The target is a cupin domain-containing protein from Sphingobacteriaceae.

Target sequence: MKYSFDNLDYSYGKAHNGMNPIYFSRVATLSSHFAFNFLDFVKVPVSSGIGKHTHSADNQEIYIIISGQAEMIVEGKAYSVKEGDVIVNPIGGTHQLLNTGSEDVHLIVLETPISKGGTNAG

Starting nanobody, numbered sequentially along the chain: QVQLVESGGGLVQAGGSLRLSCAASGSVSGINVMGWYRQAPGKQRELVAVIVKGGGTLYADSVEGRSTISSDNAKNTVYLQLSSLKPEDTAVYYCNAREYIGRKNKDEKEYWGQGTQVTVSS

This is the structural model for those sequences.
Amino acid sequence: MKYSFDNLDYSYGKAHNGMNPIYFSRVATLSSHFAFNFLDFVKVPVSSGIGKHTHSADNQEIYIIISGQAEMIVEGKAYSVKEGDVIVNPIGGTHQLLNTGSEDVHLIVLETPISKGGTNAG
Amino acid sequence: QVQLVESGGGLVQAGGSLRLSCAASGSVSGINVMGWYRQAPGKQRELVAVIVKGGGTLYADSVEGRSTISSDNAKNTVYLQLSSLKPEDTAVYYCNAREYIGRKNKDEKEYWGQGTQVTVSS
């Protein structure tokens, strides 16, 4: 199965009470062939963002910037991000994003589950 | 080509308020985002807040709920209103401006002011 930004059905709404609505499409979920919870295609219009939010301790997110420019705060640290950047949002971490450019920001959001076998499995 | 001049710093009692101003001059039409950063003695410079042309804003966790960034586009000026100030807010506050240039706007040109001291006494 192939997914592309151009050929998806997007939901439109504010993410985590962020600045202005964004577009997102969740096209893949956890399966026996993948060790991740979901993969989202996200389009963030100019002056829009993903609001500050904190993840539970059972997942970690990765943001992959496909195009555009944004400012992110991840665990209190600010990042100016652009095409080709990969941002790891840590377990139980807090993050937010604002489009700072003049075009849509296109990004992929991949969420992975936390290994249950960590300290107890050795 | 862009000059940034901060003002409004000073000595203030804990619980007090200050309004910082940053006036931009020169080739300002290309600026996409302006913001405030701060650096306390012995610490790395950190983001305080940013504002983009469409009015979108993003605040660091340490100042959320106690600060407001705003702009006066006619004067090419941004303001940072700080309230409920704490001794840990003591720092040099720097104005920052960024524009995106080059092919696909992938290159970032960054400008800094000289800084204004904010000192919060207990």

All structures and binding outcomes here were predicted by computer, not measured.

## Mutant 1: Two lysines

Predicted affinity after p.Asn32Lys and p.Leu58Lys stood far below that of the starting nanobody, which remained the working design. Asn32 had only grazed the target, whereas Leu58 had rested against target Ile73, Gln96 and Leu98. A charge may be unwelcome on that largely greasy patch, but the mutant gave no reliable complex, and neither lysine was tested alone.

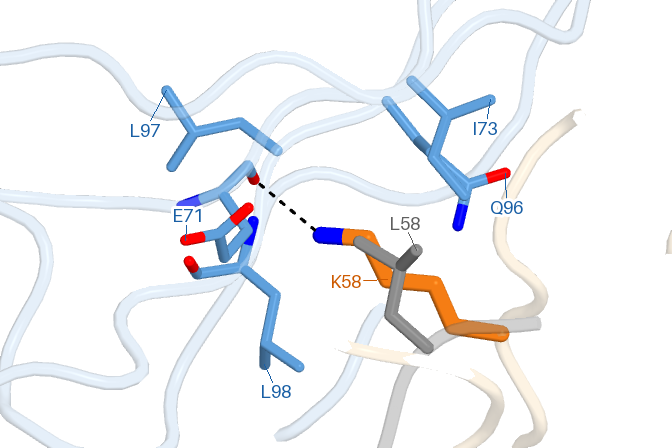
The p.Leu58Lys site near target Ile73, Gln96 and Leu98, with the old side chain gray, the new one orange and target residues blue. Throughout, dashed lines are the polar contacts of just the one model drawn; the description keeps to bonds found in a majority of the models.

## Mutant 2: A ring at 55

With p.Gly55Phe, the nanobody was predicted to bind far worse. Gly55, in CDR2, had brushed target Met19 and Ser47, and the mutant could not be placed with confidence. The loop probably lacked room for a ring or needed glycine's backbone freedom.

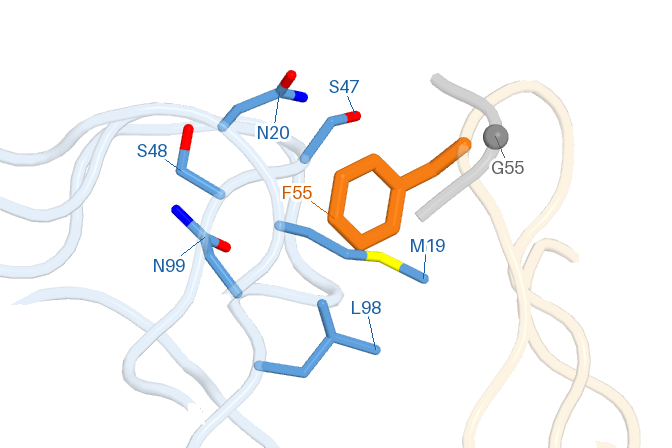
The p.Gly55Phe site near target Met19 and Ser47.

## Mutant 3: Across CDR2 and CDR3

Modeling suggested that p.Gly54Leu, p.Leu58Ile and p.Lys104Tyr together greatly loosened binding. Gly54's backbone had hydrogen-bonded to target Ser47, Leu58 had covered the greasy patch, and Lys104 had skimmed target Gln69. No dependable pose emerged. Replacing glycine may have distorted CDR2, though the other mutations could share the blame.

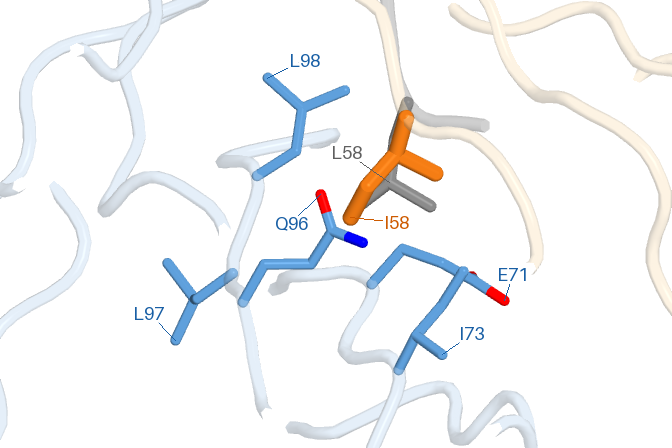
The p.Leu58Ile site near target Ile73, Gln96 and Leu98.

## Mutant 4: Tyrosine at 52

Computed affinity after p.Val52Tyr fell far below that of the working design. Val52 had nestled among target Ser47, Leu98 and Thr100. Tyrosine was probably too large for that space, although there was no trustworthy complex to inspect.

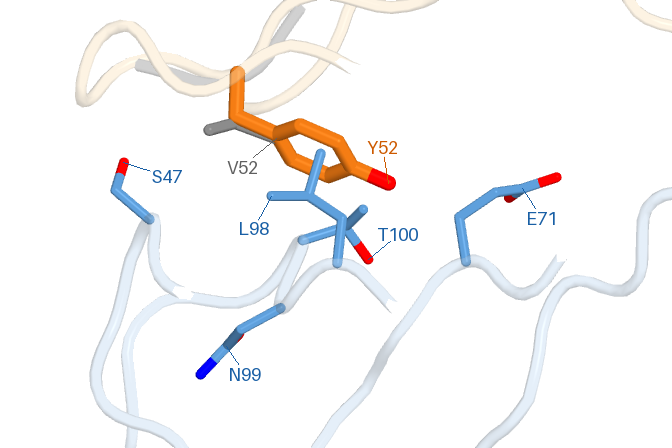
The p.Val52Tyr mutant laid onto the earlier pose, near target Ser47, Leu98 and Thr100.

## Mutant 5: Positions 58, 105 and 107

The mutant carrying p.Leu58Met, p.Asn105Gly and p.Asp107Glu was predicted to bind better and became the working design. Met58 kept leucine's partners and also reached target Glu71, Met72 and Leu97, as a longer, flexible side chain can. Gly105 preserved the backbone hydrogen bond to target Gln69, while position 107 made no lasting contact before or after.

Elsewhere, binder Asn32 gained a hydrogen bond to target Ser102, and binder Lys104 gained a backbone one to target Gln69. Methionine's reach is a plausible explanation, but the three mutations came together.

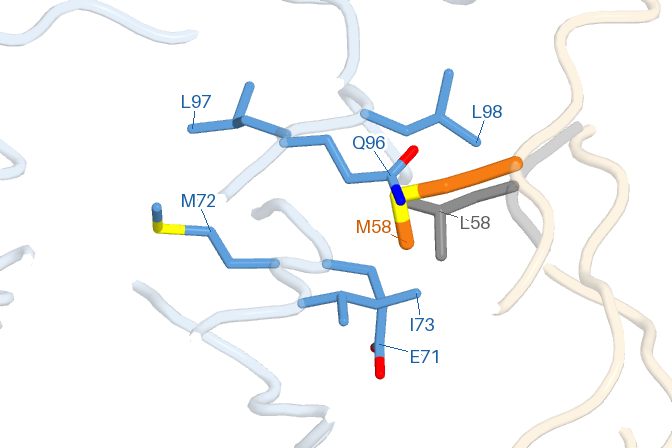
The p.Leu58Met site near target Glu71 to Ile73 and Gln96 to Leu98.

## Mutant 6: Shorter side chains

The modeled complex suggested that p.Met58Val with p.Lys104Ser loosened binding sharply. Val58 reached only target Ile73 and Leu98, and Ser104 lost the backbone bond to target Gln69. Binder Leu47 also let go of target Ile73, and binder Tyr100 lost its hydrogen bond to target Thr100. Valine may have been too short for the patch, though its effect was not isolated.

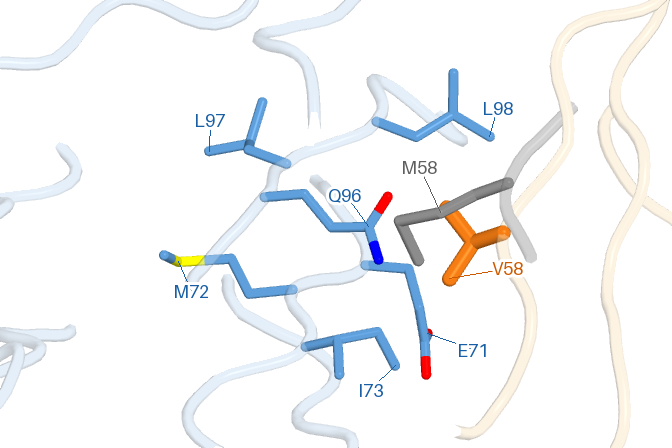
The p.Met58Val site near target Ile73, Gln96 and Leu98.

## Mutant 7: Histidine at 98

Expected affinity after p.Arg98His was far below the working design's. Binder Arg98 had formed a salt bridge with target Glu71 and a hydrogen bond with target Ser80. Histidine, shorter and mostly neutral, scarcely reached Ser80. The pose shifted, and binder Tyr100 lost its hold on target Thr100, suggesting that arginine's length and charge helped anchor the interface.

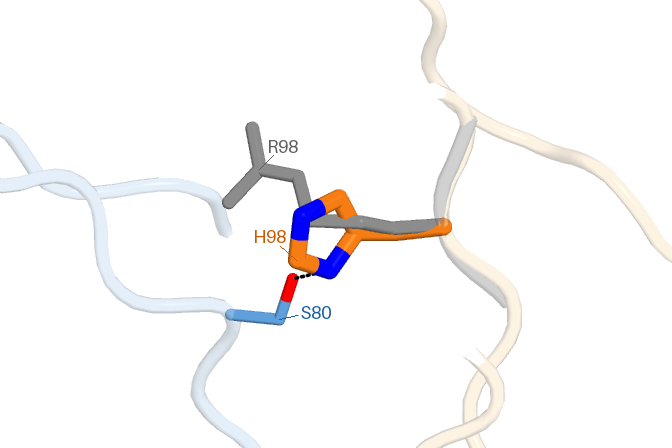
The p.Arg98His site near target Ser80, with the old binder laid onto the new pose.

## Mutant 8: Aspartate and threonine in CDR3

With p.Tyr100Asp and p.Gly105Thr, predicted binding was worse. Tyr100 had lain against target Gln69, Thr100 and Gly101, while Asp100 offered only a hydrogen bond to target Ser102. The backbone bonds from binder positions 104 and 105 to target Gln69 disappeared, as did binder Glu108's bond to target Ser80. A new salt bridge from binder Arg103 to target Glu103 apparently could not compensate.

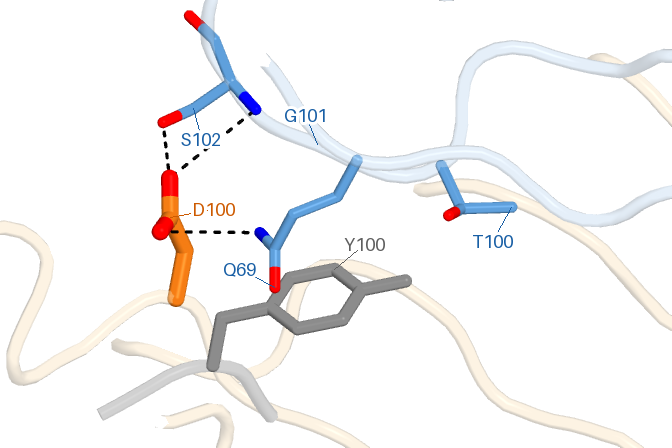
The p.Tyr100Asp site near target Gln69, Thr100, Gly101 and Ser102.

## Mutant 9: Asparagine at 33

Modeling suggested that p.Val33Asn left binding about the same, and it was not kept. Asn33 retained valine's contact with target Thr100 and added a hydrogen bond to its backbone. However, binder Tyr100 lost its grip on that threonine, and binder Asn32 its bond to target Ser102, so gains and losses may have canceled.

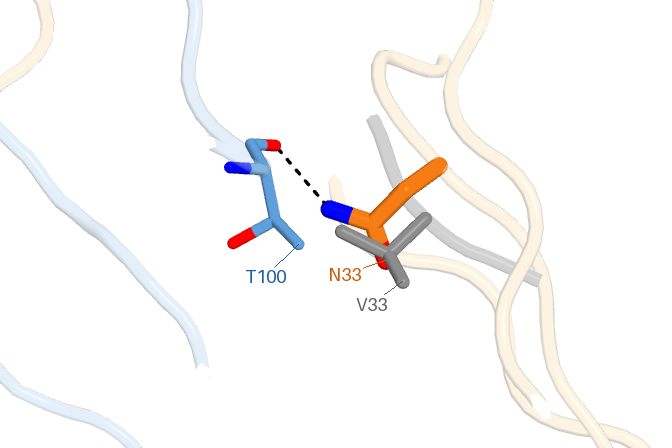
The p.Val33Asn site beside target Thr100.

## Mutant 10: Positions 57 and 105

Predicted affinity after p.Thr57Leu and p.Gly105Thr stood below that of the working design. Either residue at 57 merely brushed target Met19 and Leu98. Thr105 hydrogen-bonded to target Gln69 and leaned on target Lys82, but binder Lys104 lost its backbone bond, and binder Asn32 and Tyr100 also gave up contacts. The branched threonine may have gained its contacts at the expense of the loop's fit.

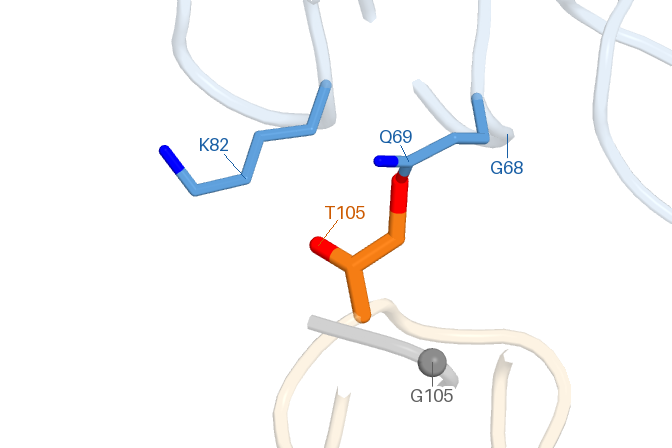
The p.Gly105Thr site near target Gly68, Gln69 and Lys82.

## Mutant 11: Positions 52, 59 and 105

The combination of p.Val52Leu, p.Tyr59Ser and p.Gly105Thr was predicted to bind far worse. Previously, Val52 had sat against target Ser47, Leu98 and Thr100, while Tyr59 and Gly105 made backbone hydrogen bonds to target Gln96 and Gln69, respectively. Crowding at 52 would echo the tyrosine result, but with no credible pose the cause stayed open.

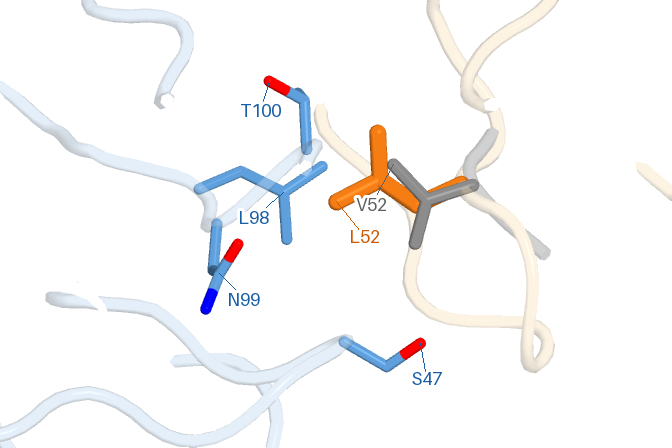
The p.Val52Leu site laid onto the earlier pose, near target Ser47, Leu98 and Thr100.

## Mutant 12: Threonine at 52

The modeled complex suggested that p.Val52Thr tightened binding, and it joined the working design. Threonine has nearly valine's shape, with a hydroxyl replacing one methyl group. It stayed against target Leu98 and Thr100 while adding a hydrogen bond to target Ser47. The gain probably came from satisfying a polar neighbor without adding bulk.

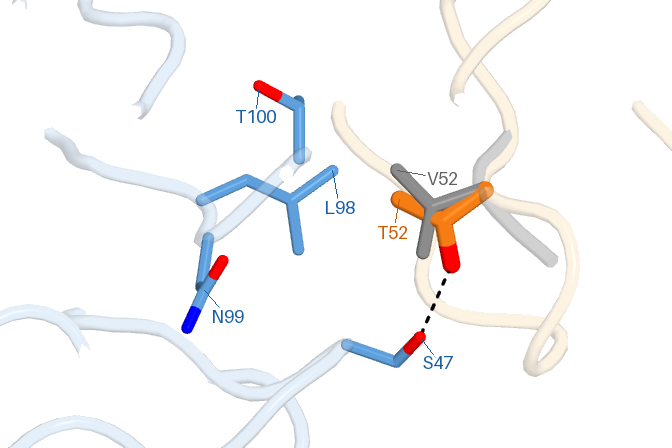
The p.Val52Thr site near target Ser47, Leu98 and Thr100.

## Mutant 13: Positions 32 and 110

Computed affinity after p.Asn32Pro and p.Glu110Asp rose above that of the working design, and both were carried forward. Pro32 traded the hydrogen bond to target Ser102 for close contact with target Gly101, while position 110 had no steady partner either way. Binder Lys106 settled against target Glu83, and binder Arg98 lost its bond to target Ser80. Proline may have stiffened CDR1 in a useful shape, though it was not tested alone.

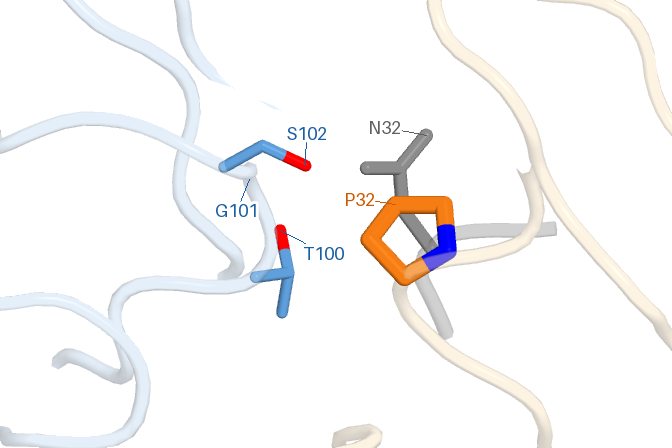
The p.Asn32Pro site near target Thr100, Gly101 and Ser102.

## Mutant 14: Two reversions and a proline

With p.Pro32Asn, p.Met58Leu and p.Glu108Pro, the nanobody was expected to bind worse. Asn32 only skimmed the target, Leu58 no longer reached target Met72, and Pro108 could not replace glutamate's hydrogen bond to target Ser80. Binder Arg98 regained its bond to that serine, but binder Lys104 and Lys106 lost contacts. Any of the mutations could have contributed.

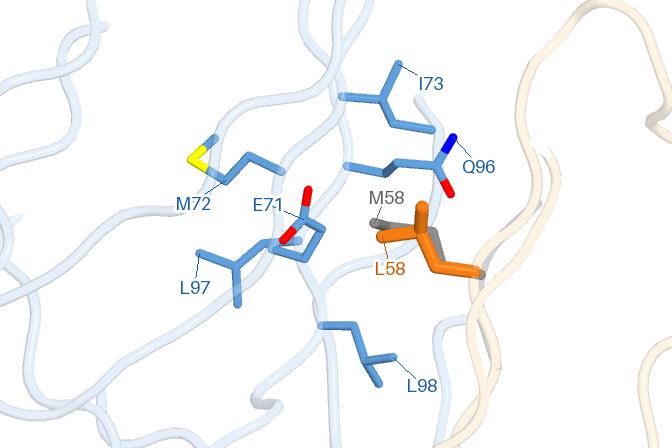
The p.Met58Leu site near target Met72, Ile73 and Leu98.

## Mutant 15: Asparagine at 105

Modeling suggested that p.Gly105Asn made little difference to binding, so glycine stayed. Asn105 kept the backbone bond to target Gln69, although binder Lys104 lost its own. This implies that glycine was not the main source of the gain in mutant 5. Both glycine and asparagine can adopt backbone angles that threonine finds awkward, which may explain the pattern here.

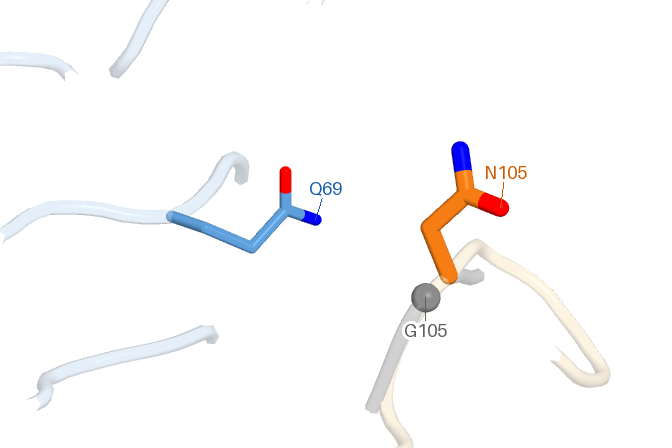
The p.Gly105Asn site beside target Gln69.

## Mutant 16: Positions 105 and 108

Predicted affinity after p.Gly105Thr and p.Glu108Leu dropped below the working design's. Thr105 lost the backbone bond to target Gln69, and nonpolar Leu108 lost the bond to target Ser80. Again, binder Arg98 picked up that serine while binder Lys104 and Lys106 lost contacts, hinting at a less well seated CDR3.

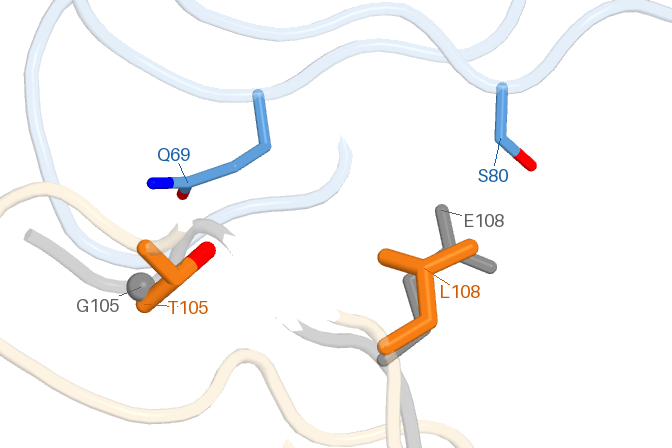
The p.Gly105Thr and p.Glu108Leu sites near target Gln69 and Ser80.

## Mutant 17: Arginine at 106

The p.Lys106Arg mutant was predicted to bind about as well as the working design and was not adopted. Lysine had rested against target Glu83, whereas arginine only grazed it and target Lys82. Binder Tyr100 also eased away from target Thr100. These losses do not explain the level result, though keeping the positive charge may have helped.

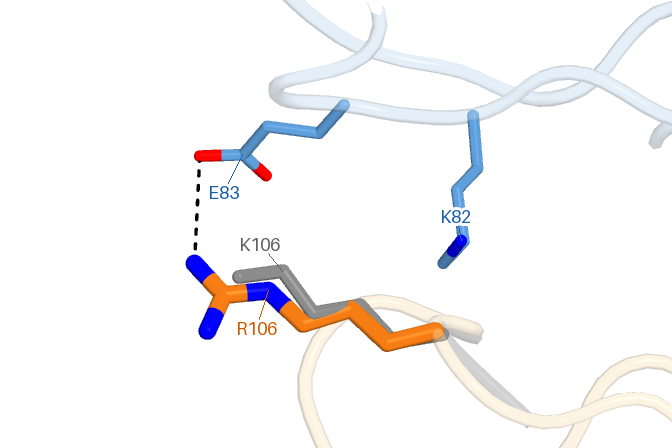
The p.Lys106Arg site near target Lys82 and Glu83.

## Mutant 18: Glutamine at 59

The modeled complex suggested that p.Tyr59Gln left binding essentially unchanged, and tyrosine stayed. Both residues made only glancing contact with target Ile73 and Gln96, so this side chain probably contributed little.

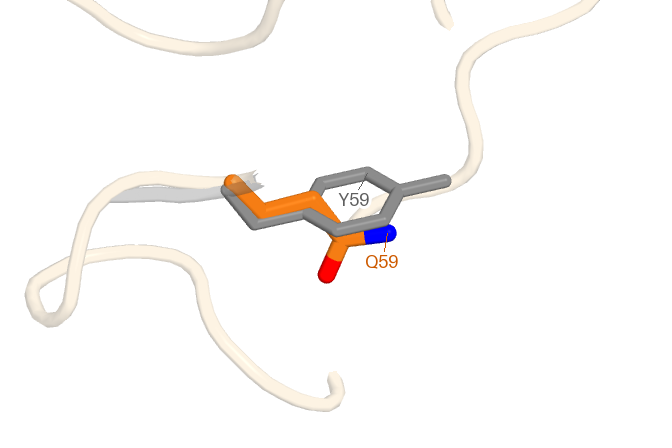
The p.Tyr59Gln site, with no target residue close enough to be drawn.

## The final design

The best design was mutant 13, predicted to bind far better than the starting nanobody, with a confidently modeled interface. It carried p.Asn32Pro, p.Val52Thr, p.Leu58Met, p.Asn105Gly, p.Asp107Glu and p.Glu110Asp.

Final sequence: QVQLVESGGGLVQAGGSLRLSCAASGSVSGIPVMGWYRQAPGKQRELVAVITKGGGTMYADSVEGRSTISSDNAKNTVYLQLSSLKPEDTAVYYCNAREYIGRKGKEEKDYWGQGTQVTVSS

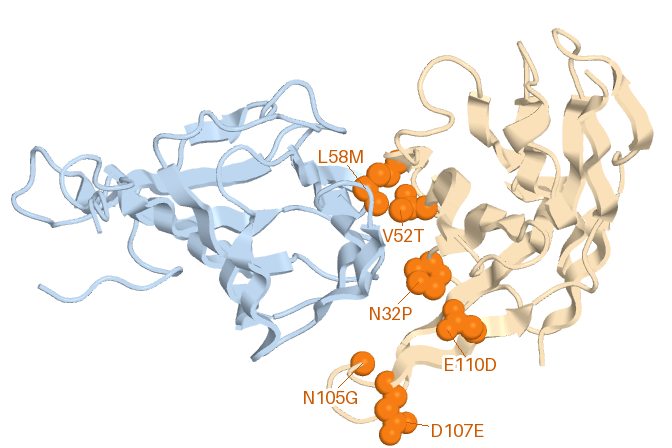
The final complex, with the target pale blue, the binder pale orange and side chains that differ from the start as orange spheres.

## What this target wants

In CDR2, the predictions favored a small hydrogen-bonding threonine at 52 beside target Ser47, glycines at 54 and 55, and a flexible, hydrophobic methionine at 58 across target Ile73 and Leu98. In CDR3, they favored Arg98's long positive side chain against target Glu71, Tyr100's ring over target Thr100, glycine or asparagine at 105 near target Gln69, and Glu108 bonding to target Ser80.

Binder Pro32 and Val33 added nonpolar contact with target Gly101 and Thr100. The unmutated framework contributed Leu47 against target Ile73 and Ala78, plus salt bridges from Asp61 and Glu64 to target Lys52.

The predictions argued most directly against aromatic bulk at binder positions 52 and 55 and histidine at 98. Lysine, isoleucine or valine at 58, aspartate at 100, threonine at 105 and nonpolar residues at 108 were also disfavored, though only ever tried alongside other mutations.